Side-chain swaps in a minibinder against a fungal FAT domain-containing protein

The target is a PIK-related kinase FAT domain-containing protein from Dothideomycetes, and the sequence studied may be a single domain of it. Its site is a largely helical surface with some adjoining loop. Every structure and outcome below reflects how a prediction model sees the interface, and none comes from an experiment.

Target sequence: MDEDAVSILMSTVEHIAESLDTAHDSWRDHLQSIRNITAVLEFSDTHPDESRRQWQLPLIGVFQRVAYADADSGGVSDIANWCLKQAVTLLQVYPDDVELLTLIGRNWLFRAQRSLAKIHLSEQSSNSSGGSQFVSLSASEEDRQARRNNAEAESRLHMSDYVEARGILLPAVEYLRRATDAARAQDRITGDLLSTEQAAEAFMSLGNVSSPRMNGQYFQQALGYLRTANQLPGYILPLHLQK

Starting binder, a 94-residue minibinder: EVEEAIDEFEYYLENGDYRRARRLAYRLYEAFREAAERSSEDAREARRFRRFARWFRSVYNLLDNLSSSGSEGEDSASWGAILEVLVERFRRLR

Each variant is built from the best design so far, called the incumbent, and is compared with it. Swaps always refer to the binder.

1. The variant L86Q, in helix 4, is predicted to bind more weakly than the starting design. Neither can be placed reliably on the target, so there are no contacts to explain the cost of exchanging a hydrophobic side chain for a polar amide. The starting design remains the incumbent.

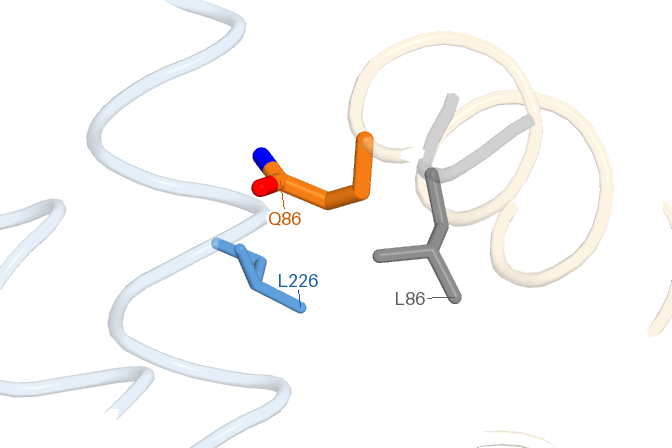
The L86Q swap near target L226, with the old side chain in gray, the new one in orange and target residues in blue. Each close-up shows one of several predicted models, with close polar atoms joined by dashes; the text counts only contacts that most of the models share.

2. With R47P/E84N, the modelled interface improves. The binder now adopts a credible pose, although P47 in helix 3 has no consistent contact with the target and N84 in helix 4 only grazes target Y235. Both swaps remove a charge, and proline also constrains the backbone, so the benefit may be indirect. It cannot be assigned to either swap alone, and both pass into the new incumbent.

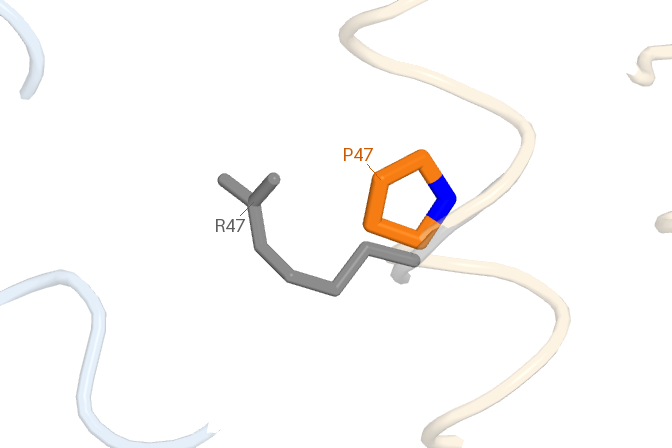
The R47P swap, with the old binder laid onto the new pose and no target residue close enough to draw.

3. R57K/E74G leaves predicted binding essentially unchanged. In helix 3, R57 brushes target N149, whereas K57 keeps the positive charge and brushes target H120, E123 and N127. Loop position 74 stays clear of the target as either glutamate or glycine. One set of marginal contacts replaces another, and the incumbent stands.

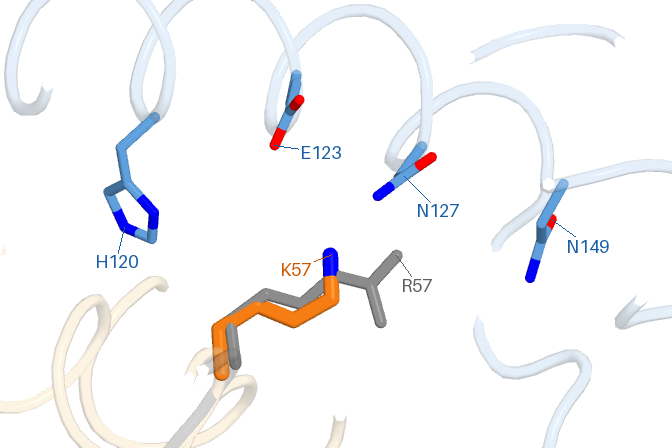
The R57K swap with target H120, E123, N127 and N149.

4. The modelled interface deteriorates with R50I/L62F, both in helix 3. R50 lightly touches target H120 and L121, and I50 reaches only H120. L62 rests against the hydrophobic target residues M204, F219 and L223, and the larger F62 adds L226. Binder E88 gains contact with target L239, but binder N61 loses its packing on target F219. The aromatic ring may displace its neighbor, though the lost arginine could also be responsible. Neither swap is kept.

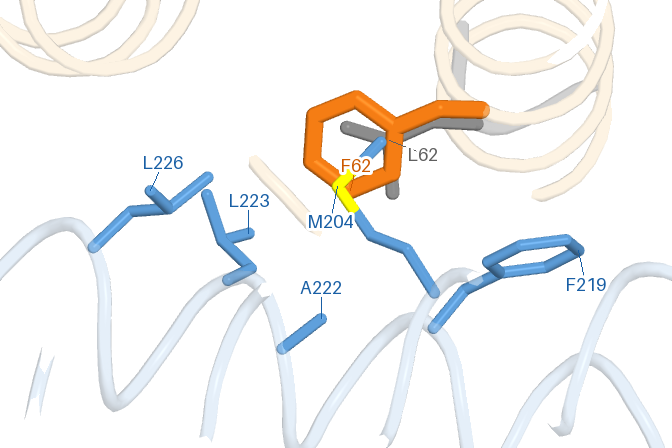
The L62F swap among target M204, F219, A222, L223 and L226.

5. E74L is predicted to weaken binding. The loop glutamate has no stable contact, and the leucine just reaches target L223. Binder L66, S78 and A81 gain contacts with target L223, R227 and N230, respectively. However, binder L62 loses L223, and binder R19 loses its salt bridge to target E142. The new contacts seem a poor exchange for the old ones, and E74 stays.

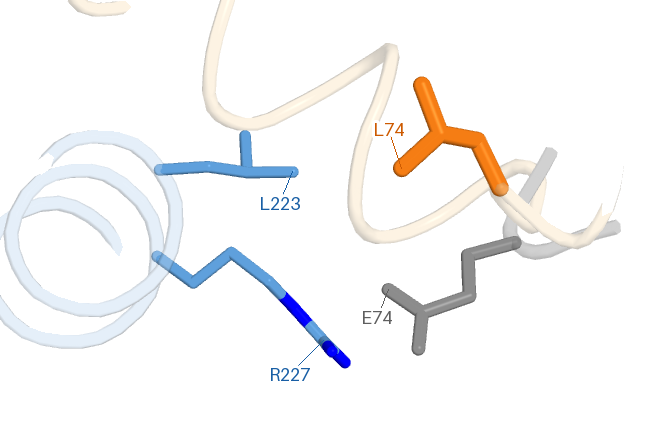
The E74L swap beside target L223 and R227.

6. For R89K, in helix 4, the prediction is weaker binding. Both side chains form a salt bridge with target E201, so the local contacts do not explain the result. The visible loss lies elsewhere, in the salt bridge from binder R22 to target E142. Conserving a charge need not conserve the rest of the interface, and arginine is retained.

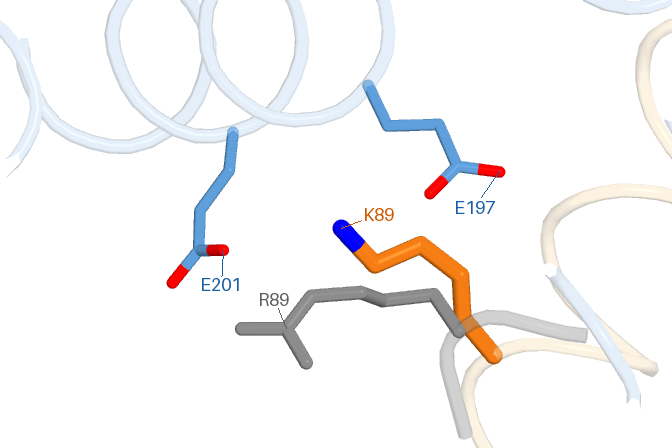
The R89K swap with target E197 and E201.

7. R33K/L62V is predicted to bind far more weakly. In the incumbent, R33 in helix 2 lies against target Q124, and L62 meets target M204, F219 and L223. The variant no longer has a dependable pose at all. Valine may be too short to reach across that hydrophobic patch, but the lysine's share of the loss is unknown. Both swaps are discarded.

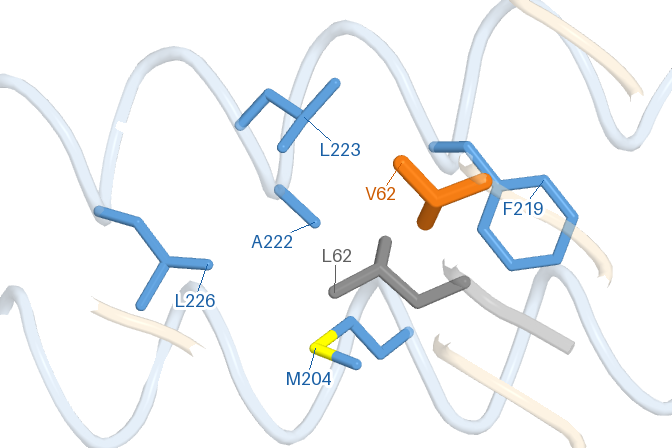
The L62V swap with target M204, F219, A222, L223 and L226.

8. R23L/N84F makes the modelled interface deteriorate. R23 in helix 2 forms a salt bridge with target E142, which the uncharged leucine merely skims. F84 packs against target Y235 more fully than asparagine does. Binder N65 and S78 gain hydrogen bonds to target N215 and R227, while binder V85 loses target N230. The broken charge pair plausibly outweighs the gains, although the swaps are not separated. The incumbent is unchanged.

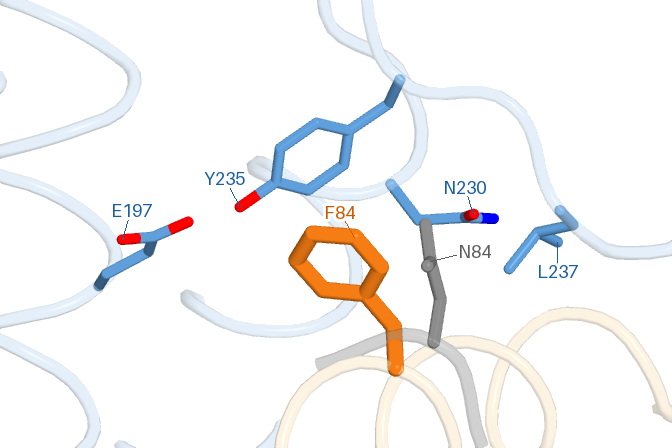
The N84F swap near target E197, N230, Y235 and L237.

9. Predicted binding weakens with W55Y/E74L. Position 55 in helix 3 makes no lasting contact as either aromatic residue, while L74 now packs against target L223. Binder R19 and R22 gain salt bridges to target D143 and binder A81 meets target N230, but R19 again loses target E142. Since E74L is unfavorable alone, it could account for the result without any effect from the tyrosine. Neither swap is carried forward.

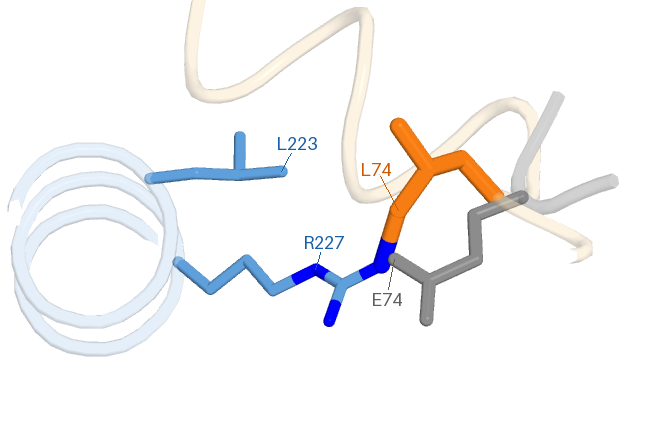
The E74L swap, here in combination with W55Y, beside target L223 and R227.

10. With R57Q/N84L, the modelled interface holds about level. Q57 trades the arginine's slight contact with target N149 for a hydrogen bond to target H120. L84 leaves target Y235 and settles against L241, and binder W79 gains packing on target R227. These additions bring no clear advantage, which suggests that both positions tolerate some variety, unless their effects cancel. The incumbent stays.

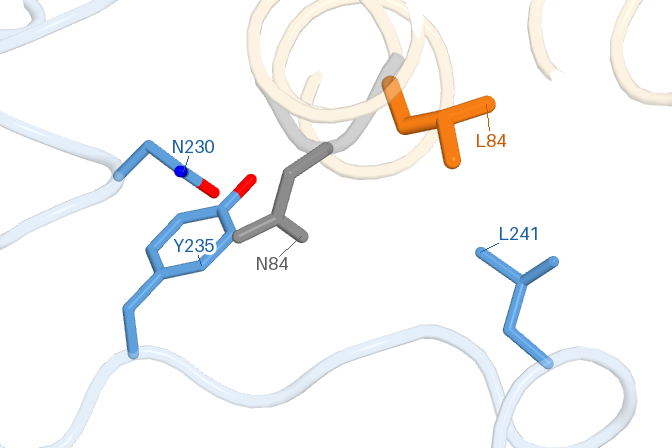
The N84L swap with target N230, Y235 and L241.

11. The variant A53H, in helix 3, is expected to bind more weakly. Alanine makes a glancing contact with target H120, and with histidine in its place the pose becomes uncertain. There may be too little room for a ring so close to the target, although no reliable structure confirms this. A53 is retained.

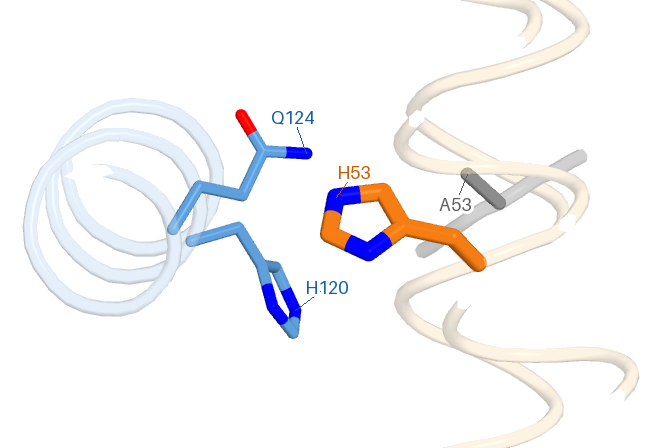
The A53H swap near target H120 and Q124.

12. S68Q, also in helix 3, is predicted to bind more tightly. Serine makes no steady contact, whereas the longer glutamine just reaches target N150. An amide suits such a polar neighbor, but so light a touch explains the gain only in part. Q68 joins P47 and N84 in the new incumbent.

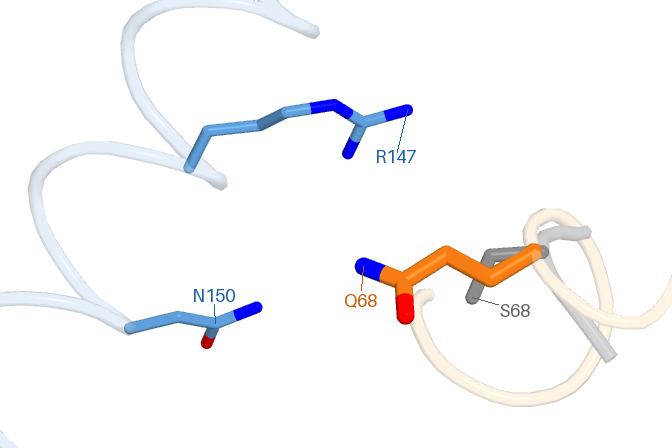
The S68Q swap near target R147 and N150.

13. The modelled interface improves greatly with L62I. Isoleucine keeps the leucine's packing on target F219 and L223 but gives up M204, and the binder shifts on the target. Binder R23 gains a hydrogen bond to the backbone of target V135 and packs against L137. Binder Y29 leaves target H120 to hydrogen-bond with E123, while binder R54 loses its salt bridge to target D72 and its packing on A117. Isoleucine has the volume of leucine but branches nearer the backbone, which may seat helix 3 more favorably. Valine shares that branching and fares badly alongside R33K, so size probably matters too. I62 enters the incumbent.

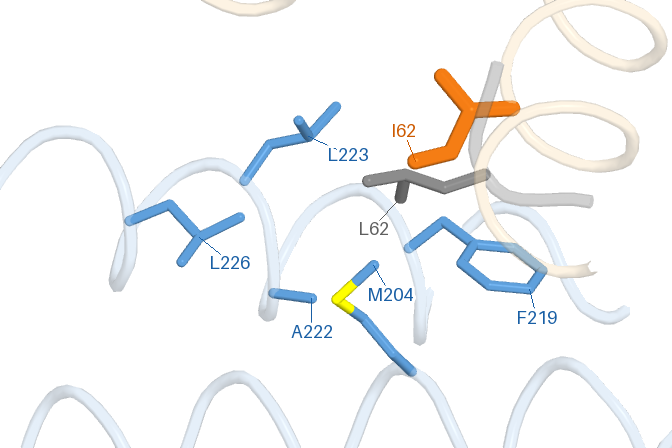
The L62I swap among target M204, F219, A222, L223 and L226.

14. R33Y/Y60H is predicted to bind more weakly. Y33 extends the arginine's packing on target Q124 to H120 and L121. In helix 3, Y60 grazes target A146, N149 and N150, whereas H60 holds none of them. Binder Y29 returns from target E123 to H120, binder E88 gains target N230, and binder R23 loses target V135 and L137. Contacts that arrived with I62 are thus undone, which may explain the decline. Both swaps are dropped.

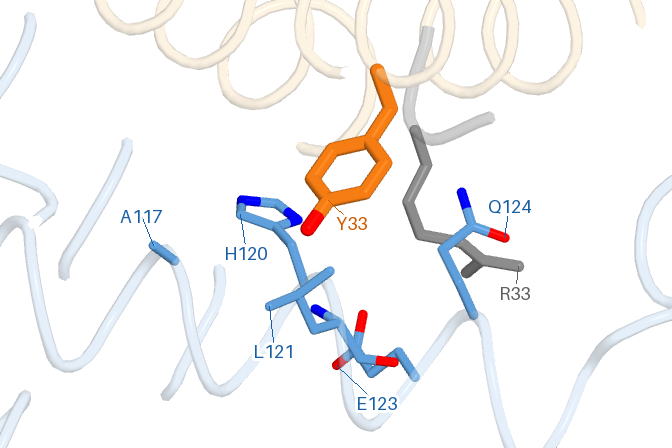
The R33Y swap with target A117, H120, L121, E123 and Q124.

15. Under R44S/Q68S, the modelled interface deteriorates. R44 in helix 3 leans on target H24 and Q68 brushes target N150, but neither serine keeps a regular contact. A new hydrogen bond from binder R92 to target N230 apparently fails to compensate. Reversing the favorable S68Q swap could be enough to cause the loss, so the value of R44 remains uncertain. The incumbent keeps both longer side chains.

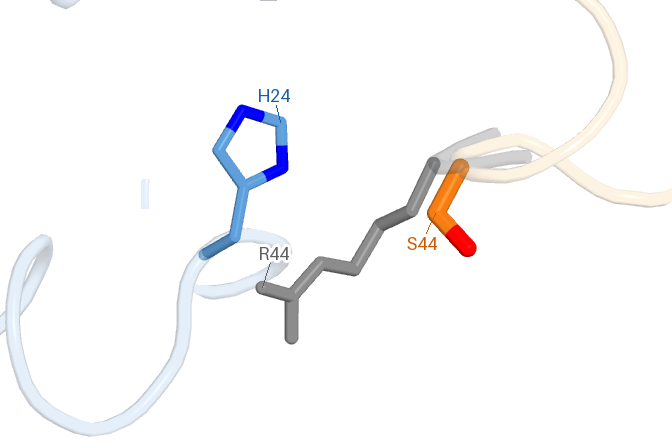
The R44S swap beside target H24.

16. Much weaker binding is predicted for S58Y, in helix 3. The serine fits against target M204 and F219 and forms hydrogen bonds with target N208 and the backbone of M204. Tyrosine extends the packing to target A222 and L226 and bonds to the backbone of L223, but gives up the original hydrogen bonds. Binder I62 also loses target L223, and binder N65 loses its bond to target N215. The ring probably crowds a position where a small hydroxyl lets the helices approach closely. S58 is kept.

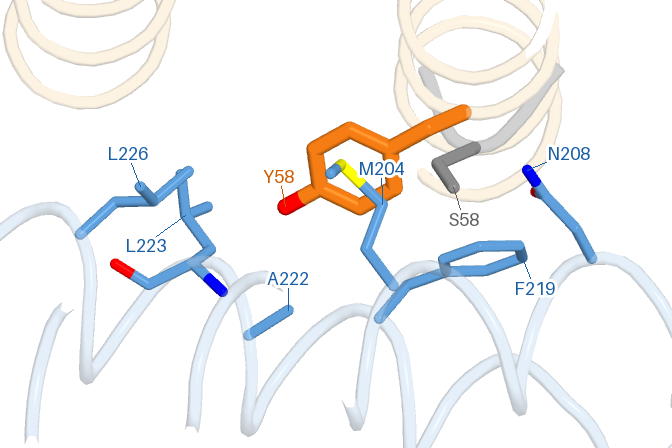
The S58Y swap among target M204, N208, F219, A222, L223 and L226.

17. Y60H alone makes the modelled interface deteriorate sharply. The tyrosine's light contacts with target A146, N149 and N150 disappear. So do the salt bridge from binder R23 to target E142 and the contacts of binder R54 and R57 with target N208. Y60 may therefore support the pose more than its own contacts imply. The milder loss in variant 14 suggests that R33Y partly offsets this swap. The incumbent is retained.

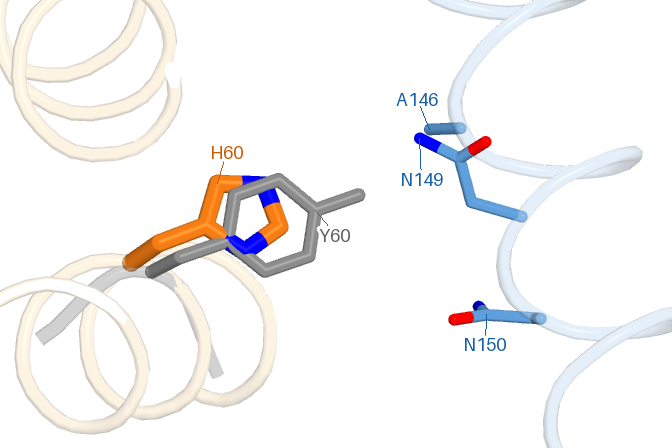
The Y60H swap near target A146, N149 and N150.

The best design overall is variant 13, which carries R47P/L62I/S68Q/E84N. It has a confidently modelled interface and is predicted to bind far more tightly than the starting design.

Final binder: EVEEAIDEFEYYLENGDYRRARRLAYRLYEAFREAAERSSEDAREAPRFRRFARWFRSVYNILDNLSQSGSEGEDSASWGAILNVLVERFRRLR

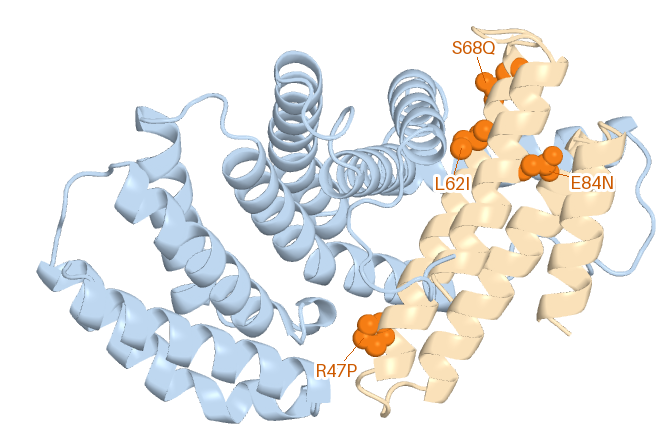
The final complex, with the target in pale blue, the binder in pale orange and the side chains that differ from the start as orange spheres.

The predictions favor a binder whose helix 3 fits closely against target M204, N208, F219 and L223. Position 58 suits a small hydrogen-bonding serine and position 62 a medium-sized, branched isoleucine. Binder N61 and N65 add hydrogen bonds to target N208 and N215. Binder W55, W79, I82, V85 and L86 cover the hydrophobic surface around target L223 and L226, although most of these positions are not tested individually.

Around this core, the favored side chains are long and polar or charged. Binder R19, R22 and R23 pair with target D143 and E142, and R23 also holds the backbone of the neighboring target loop. Binder R50 and R89 pair with target D72 and E197. Tyrosine at 60 and glutamine at 68 are preferred near target N150 despite their slight contacts. P47 and N84 are supported only as a pair, and position 57 appears comparatively tolerant.

The predictions argue against rings at 53 and 58, histidine at 60, leucine at 74, glutamine at 86 and lysine at 89. Less certainly, since the evidence comes from paired swaps, they disfavor valine or phenylalanine at 62 and loss of the charge at 23. On this target, extra contacts from a larger side chain tend to be a poor bargain when they disturb the existing packing, hydrogen bonds or salt bridges.